Engineer: A tyrosine on a loop marks the site we are considering on an orphan protein from Shewanella.

The target sequence is MIGTQQASTCFYLPTPPELTEKWSHLDVDATQALIELNGNHWRKVLTIMAKIVVKEQDWRQYRDRHLLKQGESIAIGANNLCREAQLHIICGKKSADDLNLDSAEFVPLDMQGTSLLKHPNKDIYLCPYLDYRQFPNIQINLLRQALGLAPLN

The starting minibinder, 66 residues long, is QRRLRELEDREYAREDGEEMYDYLQAKADAGYISRSELIQELRDFFRDNYEGGEEYYREFLRRRRQ

In silico complex, binder last:
Amino acid sequence: MIGTQQASTCFYLPTPPELTEKWSHLDVDATQALIELNGNHWRKVLTIMAKIVVKEQDWRQYRDRHLLKQGESIAIGANNLCREAQLHIICGKKSADDLNLDSAEFVPLDMQGTSLLKHPNKDIYLCPYLDYRQFPNIQINLLRQALGLAPLN
Amino acid sequence: QRRLRELEDREYAREDGEEMYDYLQAKADAGYISRSELIQELRDFFRDNYEGGEEYYREFLRRRRQ
């Protein structure tokens, strides 16, 4: 688990980043340090996370200063949903498979597309992996709309 | 501050553009999209993700002609 166990939003990913022993999600520069150690792949992961959850337009400031400190956590290779979280964002097929989630039980967010699915009774979302190729800004804004957030411009 | 951000974005745009192009090219080779659809999706990718993305798109294409 990366971030706080008390976070209301949990992202589920298949693979962890490299972290130093001294790294803490509470460090002022935590996301910058994570990006410097892991490179562009994790920069994109953190960027898409920030774009999904930010309540204002400035996702870069949110990624750099607020992400993972209070509102969000990452569960890596999890087999169970984090019980403290209210919102569960399942990223990629491997993450959904590890949780034994059956996409047939989920409802598409968009009649035209099937990449974003929501559980009918719970705040559980099946999403593409956090990658620009699979998760373009139009899909991020579709998810934001489902979460009650304004689209990013 | 703004100039440093622009230099960072240029380097990331180059890397991301190469990954996106390879992905789109694989789709085109498999017959899922046409060449013109590939070019449009690539242009949209740059415009959506970077300030000044149209310029990065043009630079990306120019580099690949070499």
């Amino acid at each position: 688990m990366i971030g706080t166990q008390q976070a209301s939003t949990c992202f589920y990913l298949p693979t962890p980043p490299e972290l130093t022993e001294k790294w803490s999600h509470l460090d002022v520069d935590a996301t910058q340090a994570l990006i410097e150690l892991n490179g562009n792949h994790w920069r994109k992961v953190l960027t898409i996370m920030a774009k999904i959850v930010v309540k204002e337009q400035d996702w870069r400031q949110y990624r750099d200063r607020h992400l993972l400190k209070q509102g969000e956590s990452i569960a890596i290779g999890a087999n169970n949903l984090c019980r403290e979280a209210q919102l569960h964002i399942i990223c990629g097929k491997k993450s959904a498979d590890d949780l034994n989630l059956d996409s047939a039980e989920f409802v598409p967010l968009d009649m035209q597309g099937t990449s974003l699915l929501k559980h009918p009774n719970k705040d559980i979302y099946l999403c593409p992996y956090l990658d620009y190729r699979q998760f373009p800004n139009i899909q991020i804004n579709l998810l934001r709309q489902a979460l009650g957030l304004a689209p990013l411009n | 501050q703004r100039r440093l951000r622009e230099l960072e974005d240029r380097e990331y745009a180059r890397e991301d553009g190469e990954e996106m192009y390879d992905y789109l090219q694989a789709k085109a080779d498999a017959g899922y999209i046409s060449r013109s659809e590939l070019i449009q999706e690539l242009r949209d990718f740059f415009r959506d993700n970077y300030e000044g993305g149209e310029e990065y798109y043009r630079e990306f294409l120019r580099r690949r002609r070499q």

Analyst: All structures and binding changes here are computed predictions, with nothing measured at the bench. Each variant mutates the current lead, the best binder so far. The starting design has no reliable placement on the target, so its contacts are unknown.

Engineer: Take the binder's tyrosine 32 to glutamate, in a loop, with arginine 65 to glycine, in helix 3. Favourable or unfavourable for binding?

Analyst: Neither; the prediction looks neutral. Both mutations make the binder more negative, but it still finds no settled position. The starting design stays.

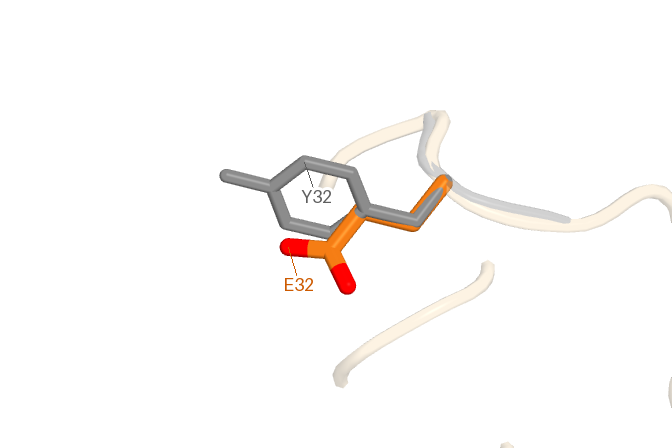
Tyrosine 32 to glutamate, with the old side chain gray and the new one orange; target residues, otherwise blue, are too distant to appear. These views use one predicted model apiece and draw its polar contacts as dashes; a bond that most other predictions lack is treated as absent in the text.

Engineer: Does arginine 5 to glutamate, in helix 1, with asparagine 49 to valine, in helix 2, gain or lose affinity?

Analyst: It loses predicted affinity. One mutation reverses a charge and the other removes a polar amide, and either could be responsible.

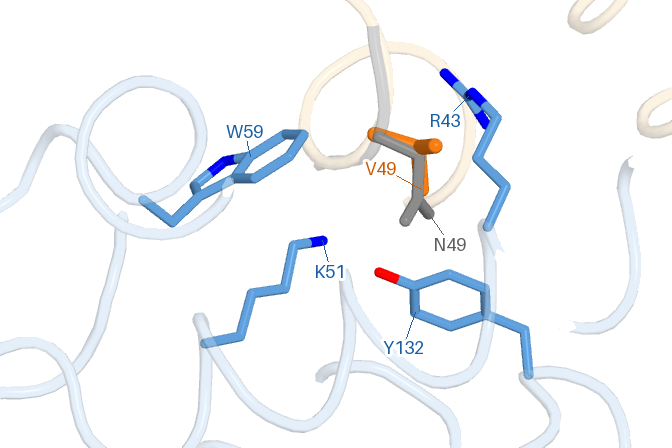
Asparagine 49 to valine, with target Arg43, Lys51, Trp59 and Tyr132.

Engineer: Give me a call on aspartate 16 to serine, in helix 1, with asparagine 49 to phenylalanine: keep, cut or indifferent?

Analyst: Cut; modelled binding worsens. The binder loses an acid and gains a bulky ring, and this pair cannot separate the effects.

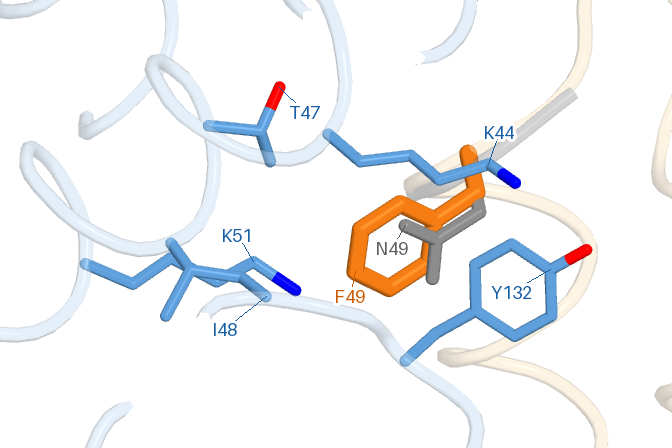
Asparagine 49 to phenylalanine, with target Lys44, Thr47, Ile48, Lys51 and Tyr132.

Engineer: Aspartate 16 to alanine with asparagine 49 to glycine: gain, loss or wash?

Analyst: A predicted loss. Both replacements are small, so crowding is an unlikely cause. The polar groups may matter, or glycine may loosen helix 2.

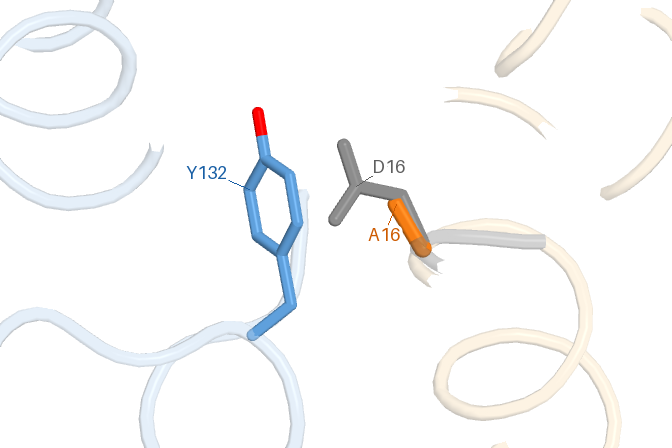
Aspartate 16 to alanine, with target Tyr132.

Engineer: Does arginine 5 to threonine leave the target bound more firmly?

Analyst: No, about as firmly, by the prediction. This design seems able to spare that positive charge, though its placement remains uncertain.

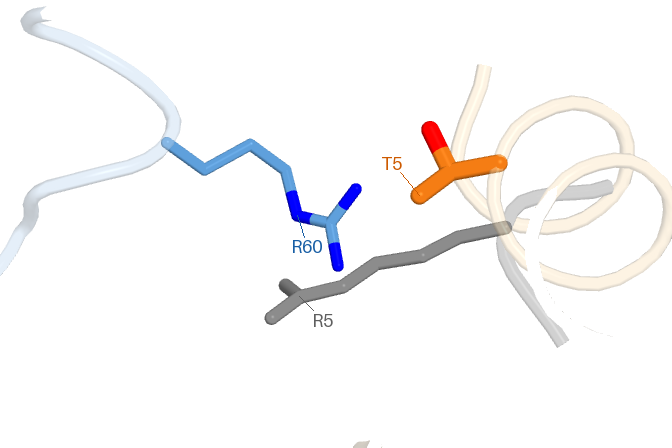
Arginine 5 to threonine, with target Arg60.

Engineer: Does the arginine 5 to methionine variant bind less well than the current lead?

Analyst: No, it is expected to bind about as well. A long, nonpolar side chain does no more here than a short, polar one, and neither is carried forward.

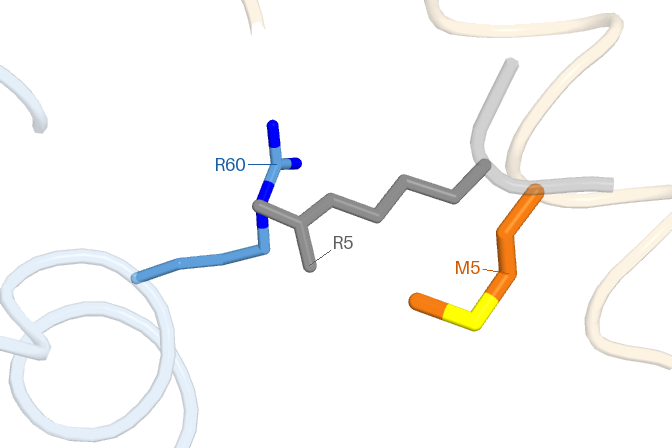
Arginine 5 to methionine, with target Arg60.

Engineer: Is aspartate 16 to serine favourable or unfavourable on its own?

Analyst: Unfavourable for predicted binding. This isolates position 16. Serine can still form hydrogen bonds, so the result suggests that aspartate's charge or reach matters.

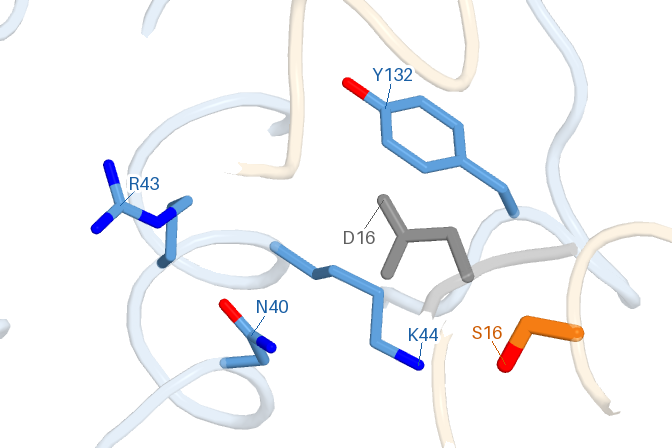
Aspartate 16 to serine, with target Asn40, Arg43, Lys44 and Tyr132.

Engineer: In helix 1, does glutamate 15 to arginine with glutamate 19 to lysine lose or gain affinity?

Analyst: Computed affinity falls. Turning two acids into bases could repel a positively charged target surface, although there are no dependable contacts to show it.

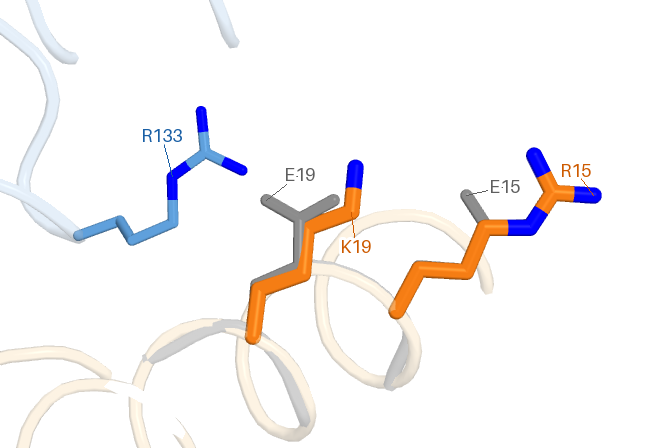
Glutamate 15 to arginine and glutamate 19 to lysine, with target Arg133.

Engineer: What is your call on aspartate 48 to serine, in helix 2: keep, cut or indifferent?

Analyst: Indifferent; predicted binding is flat, and the current lead stays. The same substitution hurts at position 16, so an acid's value apparently depends on where it sits.

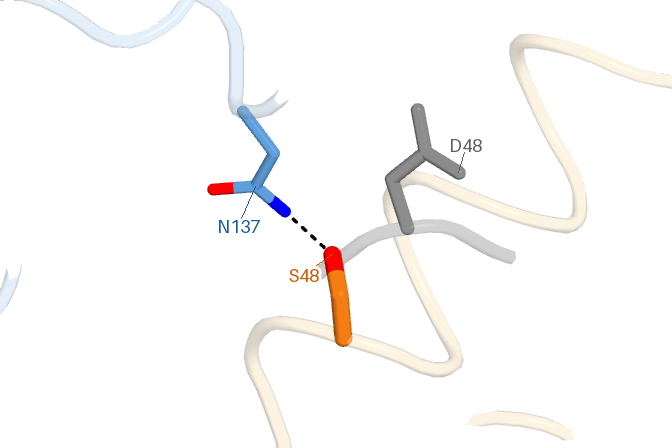
Aspartate 48 to serine, with target Asn137.

Engineer: A quick check on aspartate 9 to glycine, in helix 1, with asparagine 49 to serine: gain, loss or wash?

Analyst: A loss, as modelled. Every variant replacing binder Asn49 so far fares worse, but each carries a second mutation. Here glycine could destabilize helix 1.

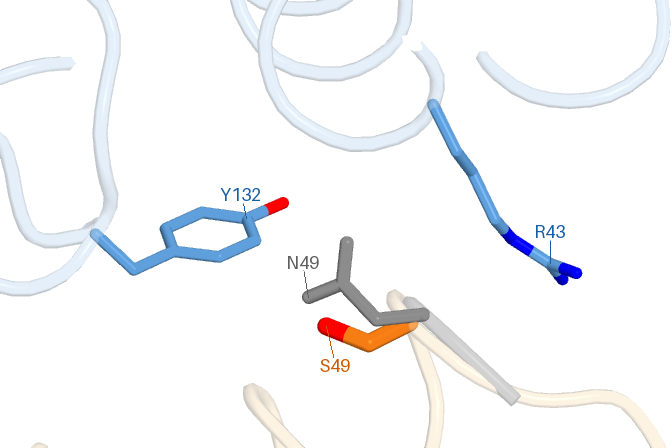
Asparagine 49 to serine, with target Arg43 and Tyr132.

Engineer: Does tyrosine 12 to arginine, in helix 1, hold the target more firmly?

Analyst: No, the predicted hold is weaker. Losing the ring may cost a packing surface, or the added positive charge may be unwelcome.

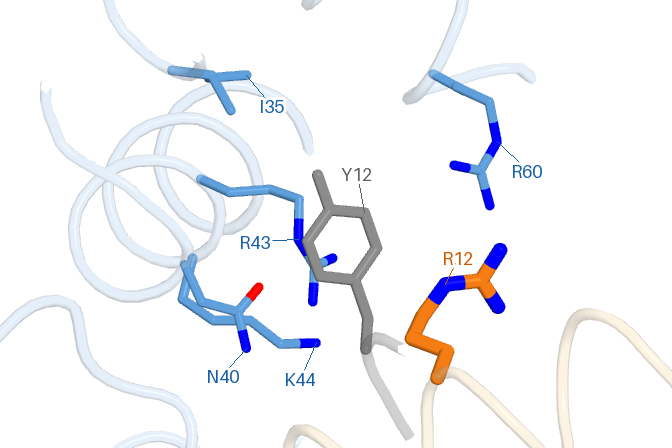
Tyrosine 12 to arginine, with target Ile35, Asn40, Arg43, Lys44 and Arg60.

Engineer: Combine tyrosine 12 to arginine with arginine 5 to lysine. Does that bind less well than the current lead?

Analyst: Yes, less well in the prediction. Lysine preserves the charge at position 5, and the mutation at position 12 hurts alone, making it the likelier cause.

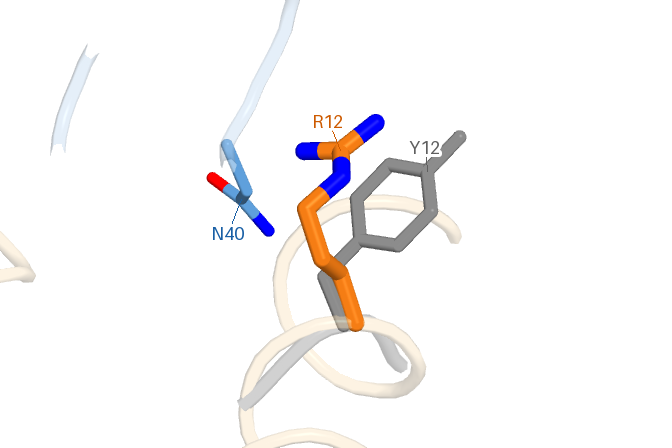
Tyrosine 12 to arginine in the paired variant, with target Asn40.

Engineer: Is aspartate 9 to glutamate favourable or unfavourable?

Analyst: Favourable for predicted binding, and this variant becomes the current lead. The binder now has a credible placement, with its Glu9 just brushing target Arg43 and Arg60. An extra methylene may bring the acid nearer those positive charges, though such faint contacts explain the gain only partly.

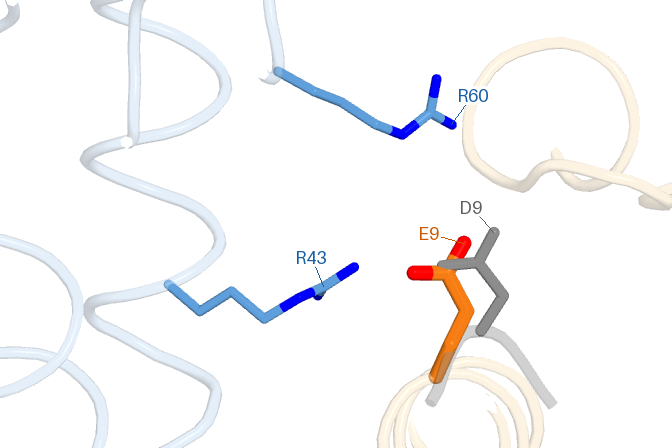
Aspartate 9 to glutamate, with target Arg43 and Arg60.

Engineer: Binder Asp16 now forms salt bridges with target Arg43 and Lys44, hydrogen bonds to target Asn40 and rests against target Tyr132. Aspartate 16 to isoleucine: keep, cut or indifferent?

Analyst: Cut; predicted binding worsens sharply, and the placement becomes unreliable again. Isoleucine can form neither salt bridges nor side-chain hydrogen bonds. A need for the carboxylate would also explain the loss with serine.

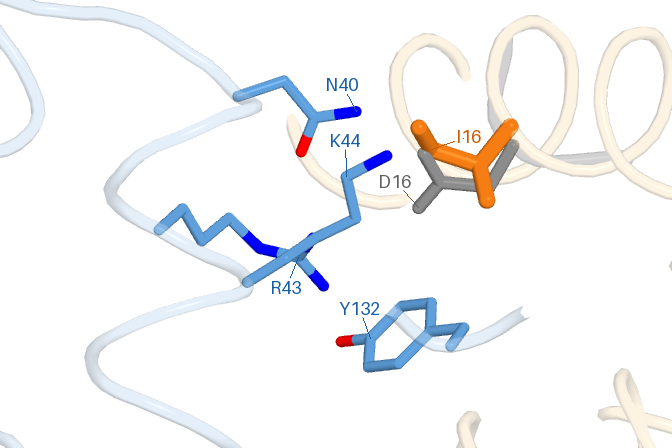
Aspartate 16 to isoleucine, with target Asn40, Arg43, Lys44 and Tyr132.

Engineer: Binder Tyr23, in helix 1, lies against target Arg133, while binder Glu51, in a loop, grazes target Arg60. Tyrosine 23 to arginine with glutamate 51 to leucine: gain, loss or wash?

Analyst: A large predicted loss, with no trustworthy arrangement left. Putting arginine beside arginine may cause repulsion, and leucine gives up a possible charge attraction. Their shares cannot be separated.

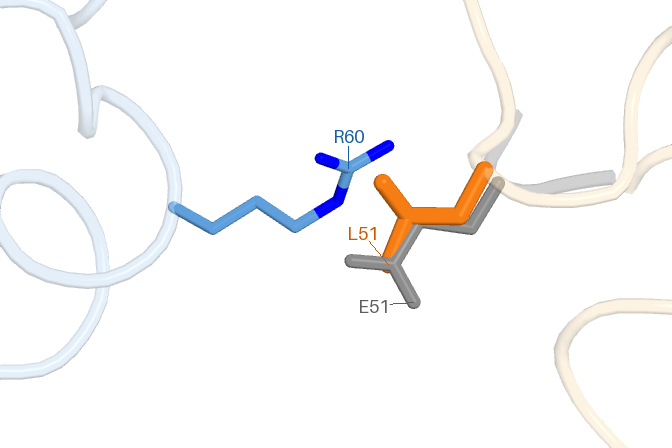
Glutamate 51 to leucine, with target Arg60.

Engineer: In helix 2, binder Ser36 and Glu41 make no consistent target contact. Does serine 36 to alanine with glutamate 41 to glutamine give a firmer hold?

Analyst: Yes, the modelled hold is firmer, and both join the current lead. Neither new residue steadily touches the target, so contacts do not explain this. Alanine might stabilize the helix, but neither mutation is tested alone.

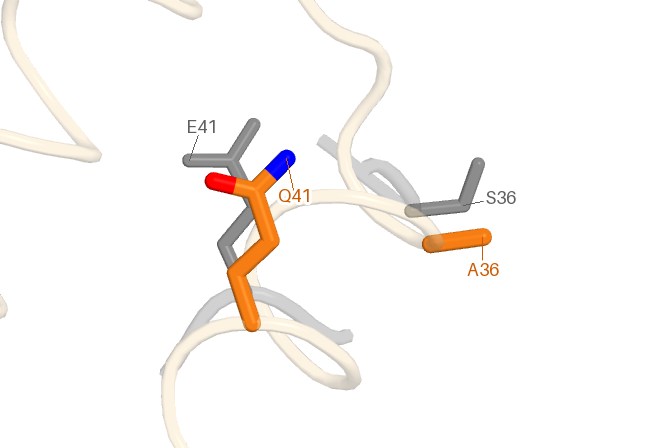
Serine 36 to alanine and glutamate 41 to glutamine, with no target residue near enough to draw.

Engineer: Binder Asp16 retains its partners, while binder Asn49 hydrogen bonds to target Lys51 and leans on target Tyr132. Does aspartate 16 to histidine with asparagine 49 to alanine bind less well?

Analyst: Yes, predicted binding is far weaker, and the binder has no clear position. Histidine lacks the negative charge suited to target Arg43 and Lys44, and alanine lacks the hydrogen-bonding amide. Both losses may contribute.

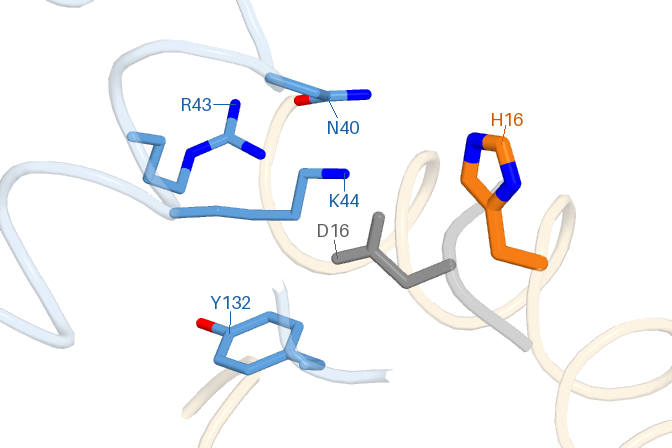
Aspartate 16 to histidine, with target Asn40, Arg43, Lys44 and Tyr132.

Engineer: In the current lead, Arg5 lightly touches target Gln32. Does arginine 5 to threonine gain or lose affinity in this setting?

Analyst: It loses predicted affinity, so arginine stays. Binder Thr5 has no lasting contact, while binder Tyr50 gains a hydrogen bond to target Arg43. Those changes do not readily explain the loss, but a mutation that looks neutral in one design can evidently be costly in another.

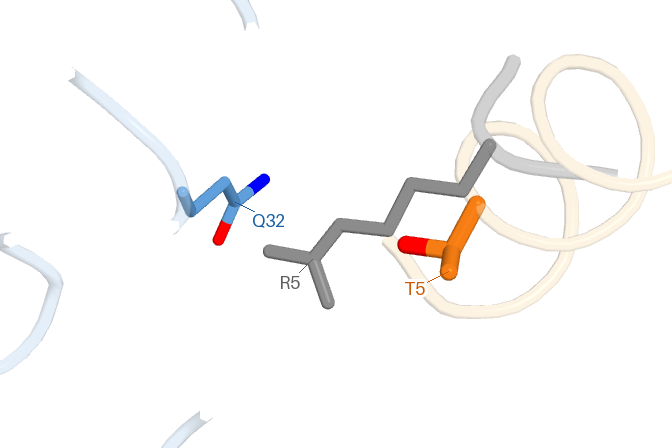
Arginine 5 to threonine, with target Gln32.

Engineer: Binder Glu8, in helix 1, has no regular target partner, and binder Phe45, in helix 2, sits against target Tyr132. Glutamate 8 to arginine with phenylalanine 45 to leucine: keep, cut or indifferent?

Analyst: Keep both; predicted binding improves greatly. Binder Arg8 skims target Glu36, and binder Leu45 still meets target Tyr132. New hydrogen bonds link binder Glu15 to target Asn40 and the backbone of binder Asp48 to target Lys51. The smaller leucine may let the helices settle closer, and arginine may complement the target's acid, but the credit belongs to the pair.

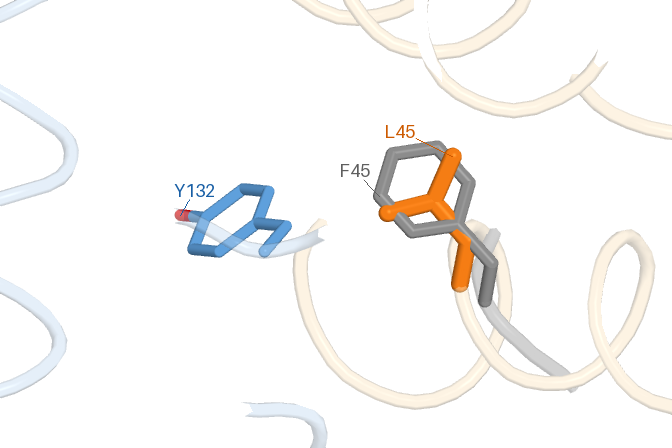
Phenylalanine 45 to leucine, with target Tyr132.

Engineer: Which design is best overall?

Analyst: That variant, which has a confidently modelled interface and far better predicted binding than the start. It carries glutamate 8 to arginine, aspartate 9 to glutamate, serine 36 to alanine, glutamate 41 to glutamine and phenylalanine 45 to leucine.

Its sequence is QRRLRELREREYAREDGEEMYDYLQAKADAGYISRAELIQQLRDLFRDNYEGGEEYYREFLRRRRQ

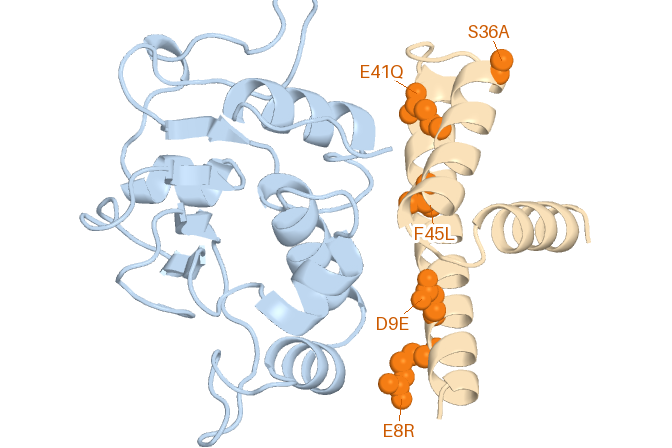
The final complex, with the target pale blue, the binder pale orange and side chains that differ from the start as orange spheres.

Engineer: What does this target want from a binder?

Analyst: The predictions favour an acidic face on helix 1 against the target's basic patch. Binder Asp16 is central, engaging target Asn40, Arg43, Lys44 and Tyr132. Binder Glu19 forms salt bridges with target Lys44 and Arg133, binder Glu15 hydrogen bonds to target Asn40, and glutamate is preferred to aspartate at position 9. Aromatic rings flank the central acids, with binder Tyr12 against target Asn40 and Arg43, and binder Tyr23 against target Arg133.

Around target Tyr132, the favoured binder places nonpolar Met20 and Leu45 alongside Asn49, whose amide reaches target Lys51. Binder Asp48 and Glu51 extend the interface to target Asn137 and Arg60, respectively.

The predictions argue most clearly against removing the acid at position 16 or putting arginine at 12. Less certainly, because those mutations come in pairs, they disfavour replacing binder Asn49 or Glu51 and adding positive charge at 15, 19 or 23. Arginine at 8, near a target acid, belongs to a strongly favoured pair, so charge appears best matched to each local patch.